Scientist: The binder covers a mostly helical, tyrosine-rich surface with several lysines along one side, on a transcriptional regulator from the TACK group. What holds it there?

The target sequence is MLTPYEVIVKSALPAIRGLLVRELYTKYGFKQIEIAESLHITQAAVSYYLTYSRGKYIDMLMKHDDILEMIYKLAEDVNNRRLELTELMIRINNIIVVMMKKKYLCDLHKILEPNIDVNNCNLCPEISSHLQT

The starting design, a minibinder of 87 residues, is SRARKLLLEMYQILQNAAPAAGLEYEIDEYKENIDEGDFEGALEQAKAFAKAFKDEENNPSNQALGKKLEKMAKKIEAEIKKEEANQ

The two are predicted to dock like this:
Amino acid sequence: MLTPYEVIVKSALPAIRGLLVRELYTKYGFKQIEIAESLHITQAAVSYYLTYSRGKYIDMLMKHDDILEMIYKLAEDVNNRRLELTELMIRINNIIVVMMKKKYLCDLHKILEPNIDVNNCNLCPEISSHLQT
Amino acid sequence: SRARKLLLEMYQILQNAAPAAGLEYEIDEYKENIDEGDFEGALEQAKAFAKAFKDEENNPSNQALGKKLEKMAKKIEAEIKKEEANQ
């Protein structure tokens, strides 16, 4: 049984990065090297996310308009002022905490562990109840 | 199946190379697609991995690996098509 943190690392975090990469590239016209520098990821990862645009984790995030809005605003801020690493990490953490509070991770968890009973689980809201956004 | 075997051979290579390229979690999705029998999805990821390594500037070793992975992905695609034709 995966912990919520393992679910986040294996699914939500790559999906957020993938959407940020695609937004910076397609909407704001960043070169791949600029994306890698701005998001503090490798050029290989940027190329991967731009090539593999079909992903079940990305598809699950795209079902939640409030999460997408946070991601799009983050991409906009990266374009306008090139965030420092610490601020970027805080902004990504805030997106993840919202996902935990609203039980948006459950669909991702079920992809990773198909037999998990997510309908009666309150773990993510309980863990995140002590977290501020 | 032959396609599954080739996909798993690429997985072994990627386990060694993907972490250093910052893609260690992306290979988890690749492995899951193989285990679920979604060979088309795994093939699309294989192509993305190959391109990612080919596109690395100033890394001839990874560029060579990317070309090897591209060749493997072409073999995988051919085997998937062959297996579909035989069903």

Colleague: The structures and outcomes all come from computational prediction, not measurement. The binder's second and third helices meet target Tyr48, Tyr49 and Tyr52, and its acidic residues pair with target Lys10 and Lys56. Each mutant of the binder is compared with the baseline, the best design so far.

Scientist: Take L23Y+E26L. Binder Leu23 rests against target Ala45 and Tyr48, while binder Glu26 lies along target Tyr48 and Tyr49, hydrogen-bonding to the latter.

Colleague: It is predicted to bind far worse. Leucine keeps both ring contacts but cannot make the hydrogen bond. The new tyrosine touches target Ala44 instead, and binder Ala21 loses its backbone bond to target Thr42. Its bulk may displace that end of the binder, though either substitution could be responsible.

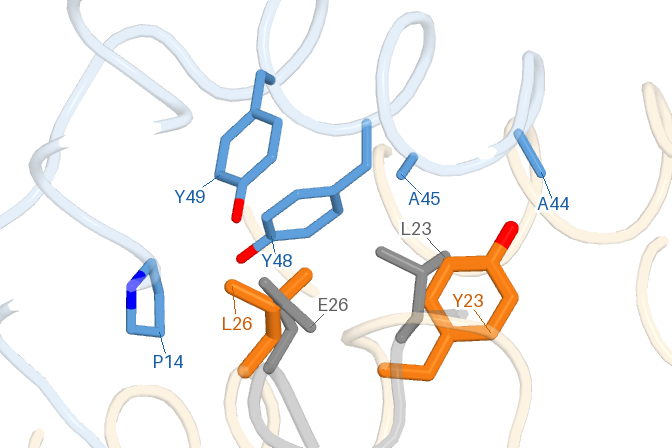
E26L and L23Y near target Ala44, Ala45, Tyr48 and Tyr49, with old side chains gray, new ones orange and target residues blue. The close-ups each come from a single predicted structure, whose polar contacts are dashed; some don't hold up in repeat predictions, and the text doesn't count them.

Scientist: What about Q12E+I13V, in the first helix? Neither original residue has a steady contact with the target.

Colleague: Predicted affinity is essentially unchanged, so the starting design remains the baseline. The replacements make no steady contact either, and a few contacts lost elsewhere appear to matter little.

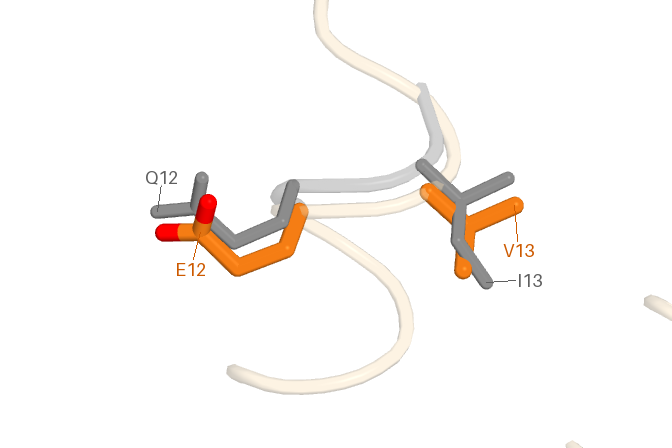
Q12E and I13V, with no target residue close enough to show.

Scientist: In A52G+E57Q, binder Ala52 starts against target Ala44 and Tyr48, and binder Glu57, in a loop, only grazes target Gln43.

Colleague: This mutant is predicted to bind better and becomes the baseline. Glycine only brushes the target, but binder Gln57 now lies against target Gln43 with a backbone hydrogen bond, and binder Lys51 gains a backbone bond to target Ser47. Removing the methyl group may let the helix settle closer, although the two substitutions cannot be separated.

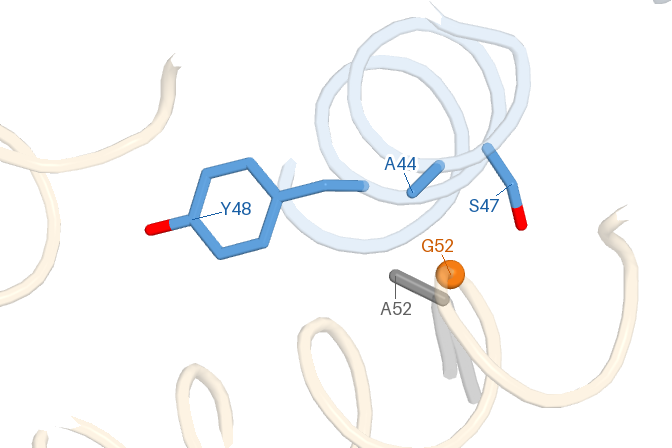
A52G beside target Ala44, Ser47 and Tyr48.

Scientist: And Q45Y+F49V? Binder Gln45 hydrogen-bonds to target Tyr48 and touches target Tyr52, while binder Phe49 also meets that Tyr48.

Colleague: The modelled interaction gets much weaker. The new tyrosine touches both rings and valine still reaches target Tyr48, but the glutamine's hydrogen bond is gone, as is the backbone bond to target Ser47. Ring contact probably cannot replace that polar pairing, and shrinking the phenylalanine may cost something too.

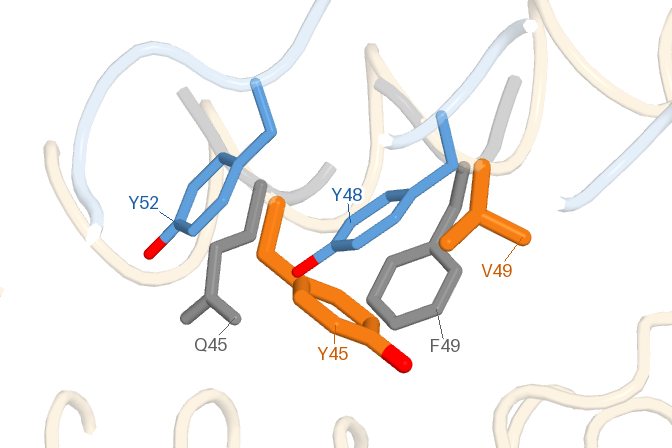
Q45Y and F49V with target Tyr48 and Tyr52.

Scientist: Consider A48P+Q57G. Binder Ala48 nestles among target Tyr48, Thr51 and Tyr52, and binder Gln57 lies against target Gln43.

Colleague: The pair is predicted to destabilize the complex. Proline has the same neighbors, but it lacks the backbone NH that a helix uses and may distort it. Glycine keeps the backbone bond to target Gln43 while giving up the side-chain contact.

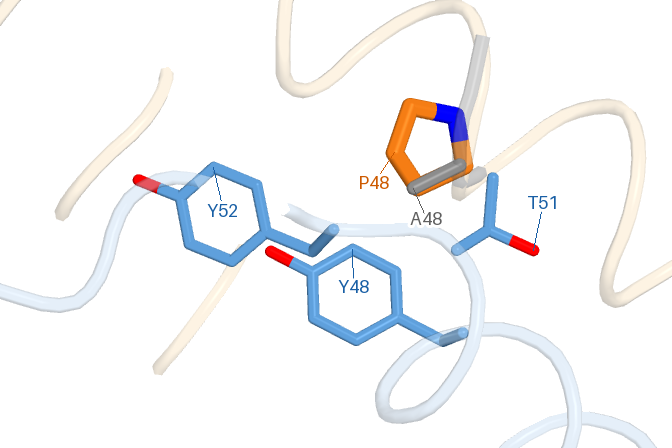
A48P among target Tyr48, Thr51 and Tyr52.

Scientist: How does A21T+G52M fare? Binder Ala21 bonds through its backbone to target Thr42, and binder Gly52 skims target Gln43, Ala44, Ser47 and Tyr48.

Colleague: Predicted affinity decreases sharply. Threonine retains the backbone bond. Methionine presses against target Ala44 and Ser47, and binder Lys51 and Asp55 both lose their hydrogen bonds to that serine. A long side chain plausibly props the surfaces apart here, though the threonine may contribute.

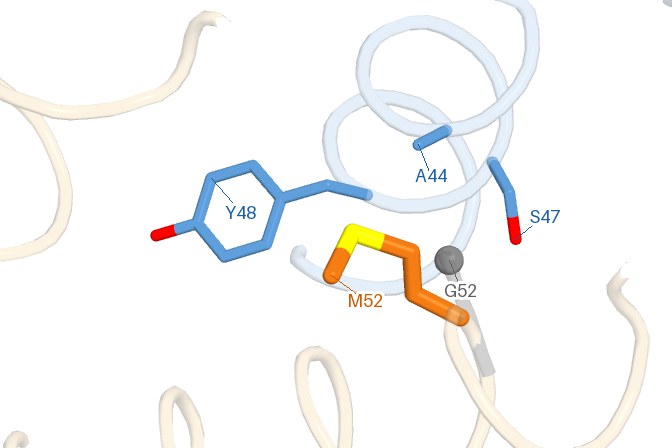
G52M beside target Ala44, Ser47 and Tyr48.

Scientist: Then there is I27L+E56D. Binder Ile27 has no steady target contact. Binder Glu56, in the loop, touches target Gln43 and Ala44 and hydrogen-bonds to the alanine's backbone.

Colleague: The modelled interaction gets stronger, and both substitutions join the baseline. Leucine also makes no steady contact, and aspartate keeps only the contact with target Ala44, so the contacts don't explain the gain.

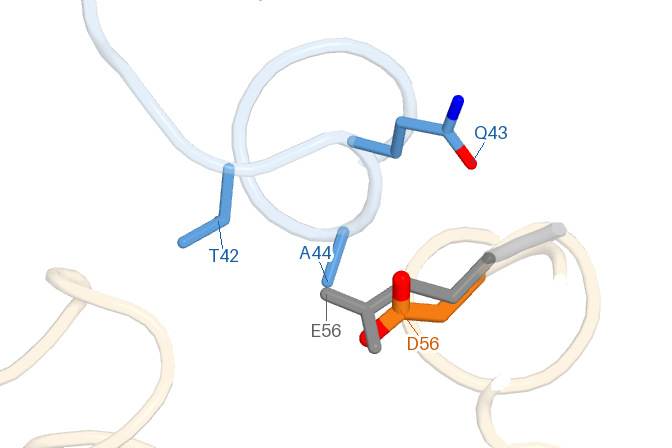
E56D near target Thr42, Gln43 and Ala44.

Scientist: What happens with L23F+E26N? Binder Leu23 meets target Ala45 and Tyr48, and binder Glu26 has its hydrogen bond to target Tyr49.

Colleague: That is computed to be unfavorable. Phenylalanine keeps the leucine's partners and adds target Ala44, while asparagine preserves the hydrogen bond and ring contacts. Since those survive, the cost may lie in the extra bulk or the lost negative charge.

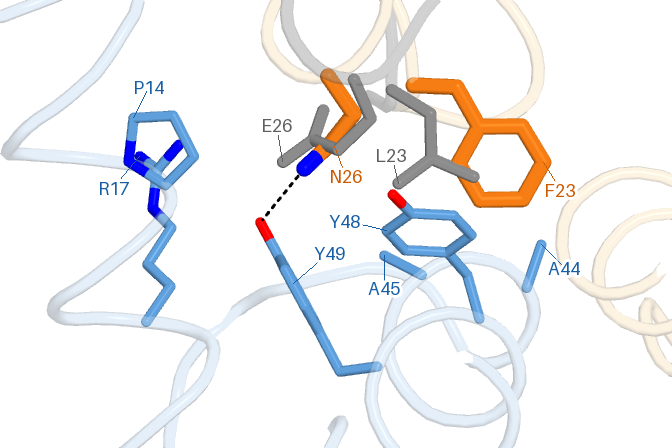
E26N and L23F with target Arg17, Ala44, Ala45, Tyr48 and Tyr49.

Scientist: Q45L+K51Y replaces binder Gln45, the hydrogen-bond partner of target Tyr48, and binder Lys51, which touches target Thr51 and has a backbone bond to target Ser47.

Colleague: It is predicted to bind much worse. The new tyrosine reproduces the lysine's contacts, but leucine touches only target Tyr52. Losing the bond to target Tyr48 is the likelier cause, as it also disappears with Q45Y.

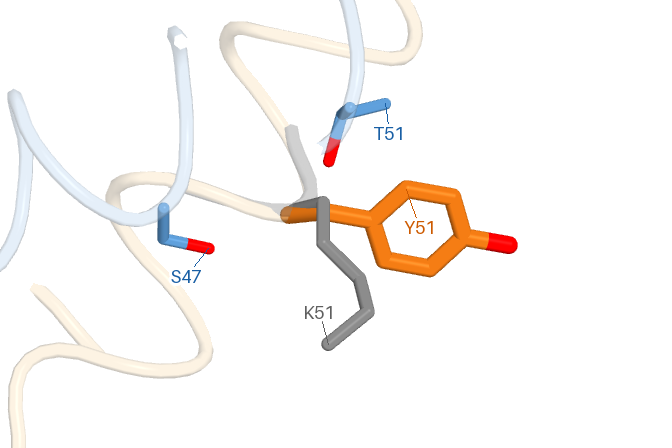
K51Y next to target Ser47 and Thr51.

Scientist: What of E26S+E29K? Binder Glu26 spans target Tyr48 and Tyr49, and binder Glu29 hydrogen-bonds to target Tyr52 and touches target Tyr57.

Colleague: Predicted affinity decreases. Serine reaches only target Tyr48, and lysine hardly meets target Tyr57, so both hydrogen bonds vanish. Trading acids for a neutral and a positive residue probably also suits the target's nearby lysines poorly.

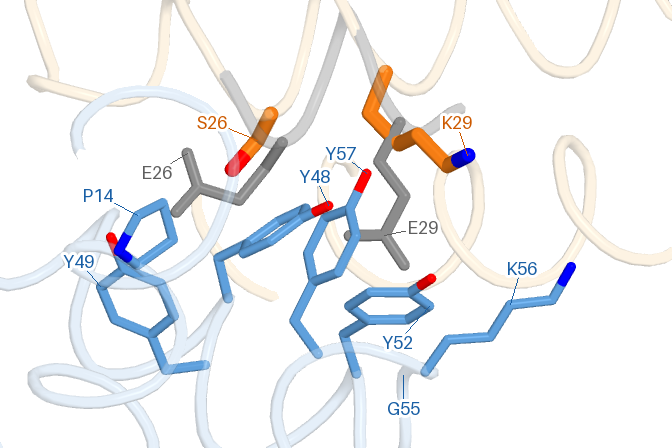
E26S and E29K with target Tyr48, Tyr49, Tyr52, Lys56 and Tyr57.

Scientist: Y25R+E29W changes that same binder Glu29, along with binder Tyr25, which lies against target Val9 and Lys10.

Colleague: The modelled interaction is about as strong as before, and the baseline stays. Tryptophan spreads over target Ser11, Pro14, Ala15 and Tyr57 and hydrogen-bonds to the backbone of target Lys10. Arginine touches target Val9 and Pro14 but brings positive charge near that lysine, whose salt bridge with binder Asp28 is lost. Gains and losses may cancel.

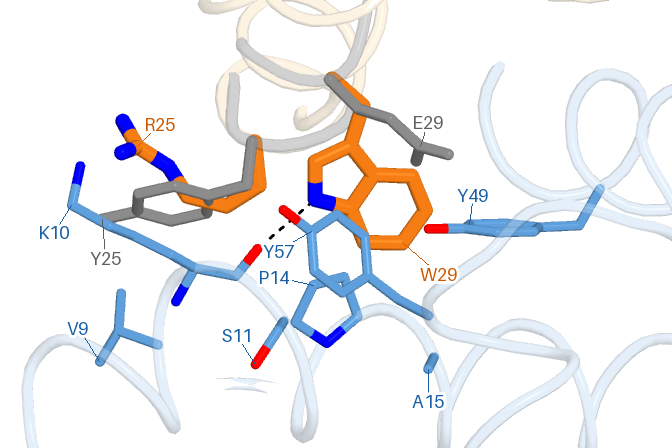
E29W and Y25R with target Val9, Lys10, Ser11, Pro14, Ala15 and Tyr57.

Scientist: And K51S+Q57S? Binder Lys51 touches target Thr51 and has a backbone bond to target Ser47, while binder Gln57 both touches and bonds to target Gln43.

Colleague: This is computed to be neutral and is not carried forward. Both backbone bonds persist, and the serines add hydrogen bonds to target Ser47, Thr51 and Gln43. Those may simply replace bonds to water, yielding little net benefit.

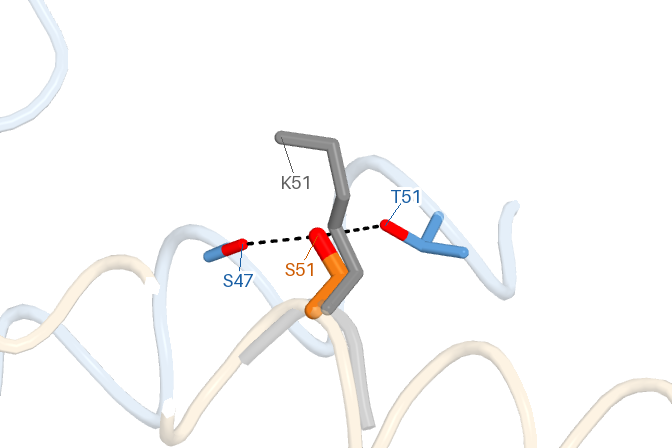
K51S beside target Ser47 and Thr51.

Scientist: How about A21V+L23T? Binder Ala21 has the backbone bond to target Thr42, and binder Leu23 sits against target Ala45 and Tyr48.

Colleague: The mutant is predicted to destabilize the complex greatly. Valine keeps the bond and adds contact with target Ala44, which binder Asp56 no longer touches. Threonine retains the leucine's partners but offers less nonpolar surface. Crowding from the branched valine, poorer burial, or both could account for it.

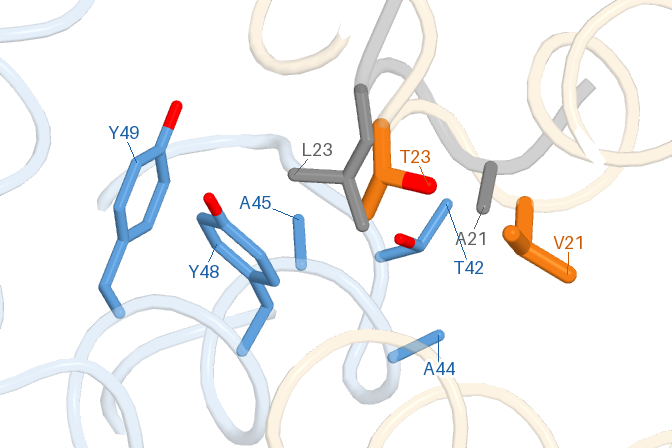
L23T and A21V with target Thr42, Ala44, Ala45, Tyr48 and Tyr49.

Scientist: In E26R+A48S, the original glutamate bonds to target Tyr49, and the alanine sits among target Tyr48, Thr51 and Tyr52.

Colleague: The modelled interaction gets weaker. Arginine leaves target Tyr49, touching target Pro14 and Tyr48 and bonding to the backbone of target Lys10. Serine keeps the alanine's neighbors and adds a bond to the backbone of target Tyr52. The charge reversal near target Arg17 may outweigh these additions.

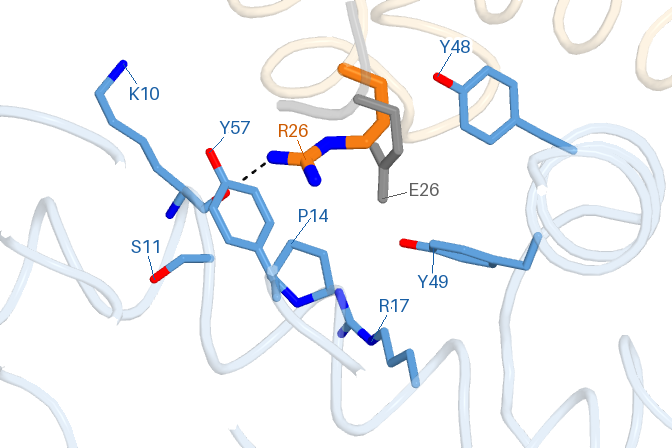
E26R with target Lys10, Pro14, Arg17, Tyr48 and Tyr49.

Scientist: Y25L+E26R pairs that substitution with one at binder Tyr25, the neighbor of target Val9 and Lys10.

Colleague: Predicted affinity decreases steeply. Arginine again abandons target Tyr49, and leucine touches only target Val9. Losing contact with target Lys10 may deepen the damage, but neither arginine mutant isolates a single substitution.

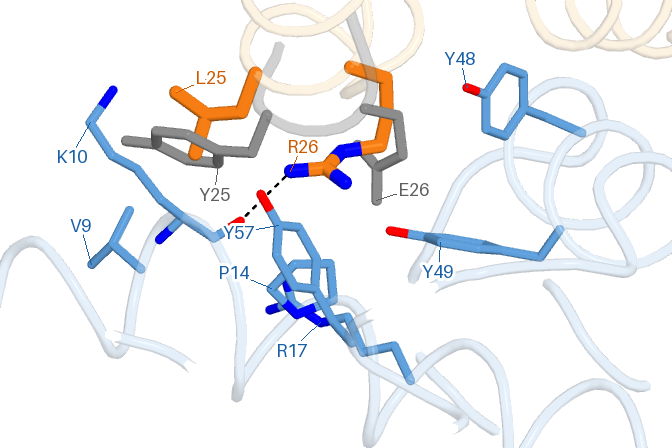
E26R and Y25L with target Val9, Lys10, Pro14, Arg17, Tyr48 and Tyr49.

Scientist: What about Q45I+A48L? Binder Gln45 bonds to target Tyr48, and binder Ala48 fits between target Tyr48, Thr51 and Tyr52.

Colleague: It is computed to be strongly unfavorable. Isoleucine scarcely reaches target Tyr48, while leucine keeps the alanine's neighbors. Farther off, binder Asp28 loses its salt bridge to target Lys10, though binder Glu32 gains one, and binder Glu29 loses its bond to target Tyr52. Besides the missing glutamine bond, the larger leucine may be pushing the binder out of position.

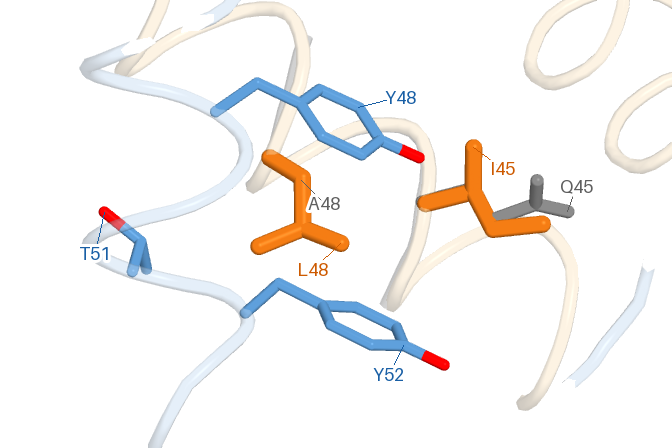
A48L and Q45I with target Tyr48, Thr51 and Tyr52, the old binder laid onto the new pose.

Scientist: And E26D+Q57L? Binder Glu26 bonds to target Tyr49 and touches target Tyr48, and binder Gln57 lies against target Gln43.

Colleague: Predicted affinity holds about level, so the baseline stands. Aspartate preserves the charge, ring contacts and hydrogen bond, suggesting that charge matters more than length here. Leucine keeps the backbone bond to target Gln43, and the side-chain contact seems dispensable.

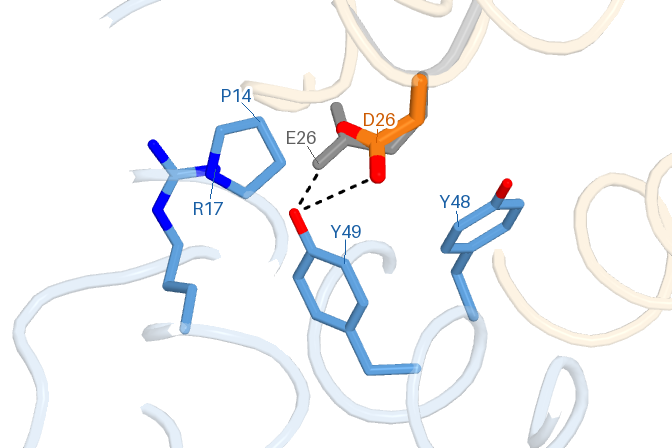
E26D with target Pro14, Arg17, Tyr48 and Tyr49.

Scientist: Which design comes out best overall?

Colleague: The one carrying I27L+A52G+E56D+E57Q. It is predicted to bind far better than the start, with a confidently modelled interface.

Its sequence is SRARKLLLEMYQILQNAAPAAGLEYELDEYKENIDEGDFEGALEQAKAFAKGFKDDQNNPSNQALGKKLEKMAKKIEAEIKKEEANQ

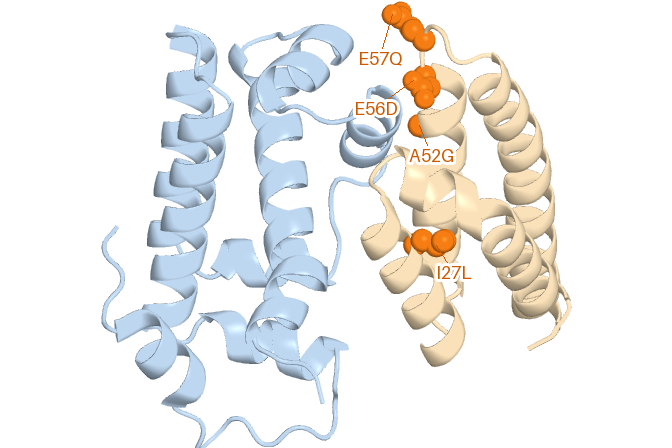
The whole final complex, target pale blue and binder pale orange, with side chains that differ from the start as orange spheres.

Scientist: So what does this target want from a binder?

Colleague: The predictions favor a close fit around the target's tyrosines, with well-placed polar partners, although paired substitutions make each preference an inference. Binder Gln45 hydrogen-bonds to target Tyr48, and an acid at binder position 26, glutamate or aspartate, bonds to target Tyr49. Binder Leu23 and Phe49 supply nonpolar cover for target Tyr48, and binder Asp28 and Glu36 pair with target Lys10 and Lys56.

They also favor small binder residues where the surfaces approach closely: alanine at 21 and 48, and glycine at 52. Binder positions 51 and 57 bond through their backbones to target Ser47 and Gln43 and appear more tolerant, as does 29, where tryptophan finds other contacts.

The modelled results argue against replacing binder Gln45 with a hydrophobic or aromatic residue, removing or reversing the charge at 26, swapping the leucine at 23 for a ring or threonine, and putting bulk at 21, 48 or 52 or proline at 48. Extra contacts alone do not reliably raise predicted affinity.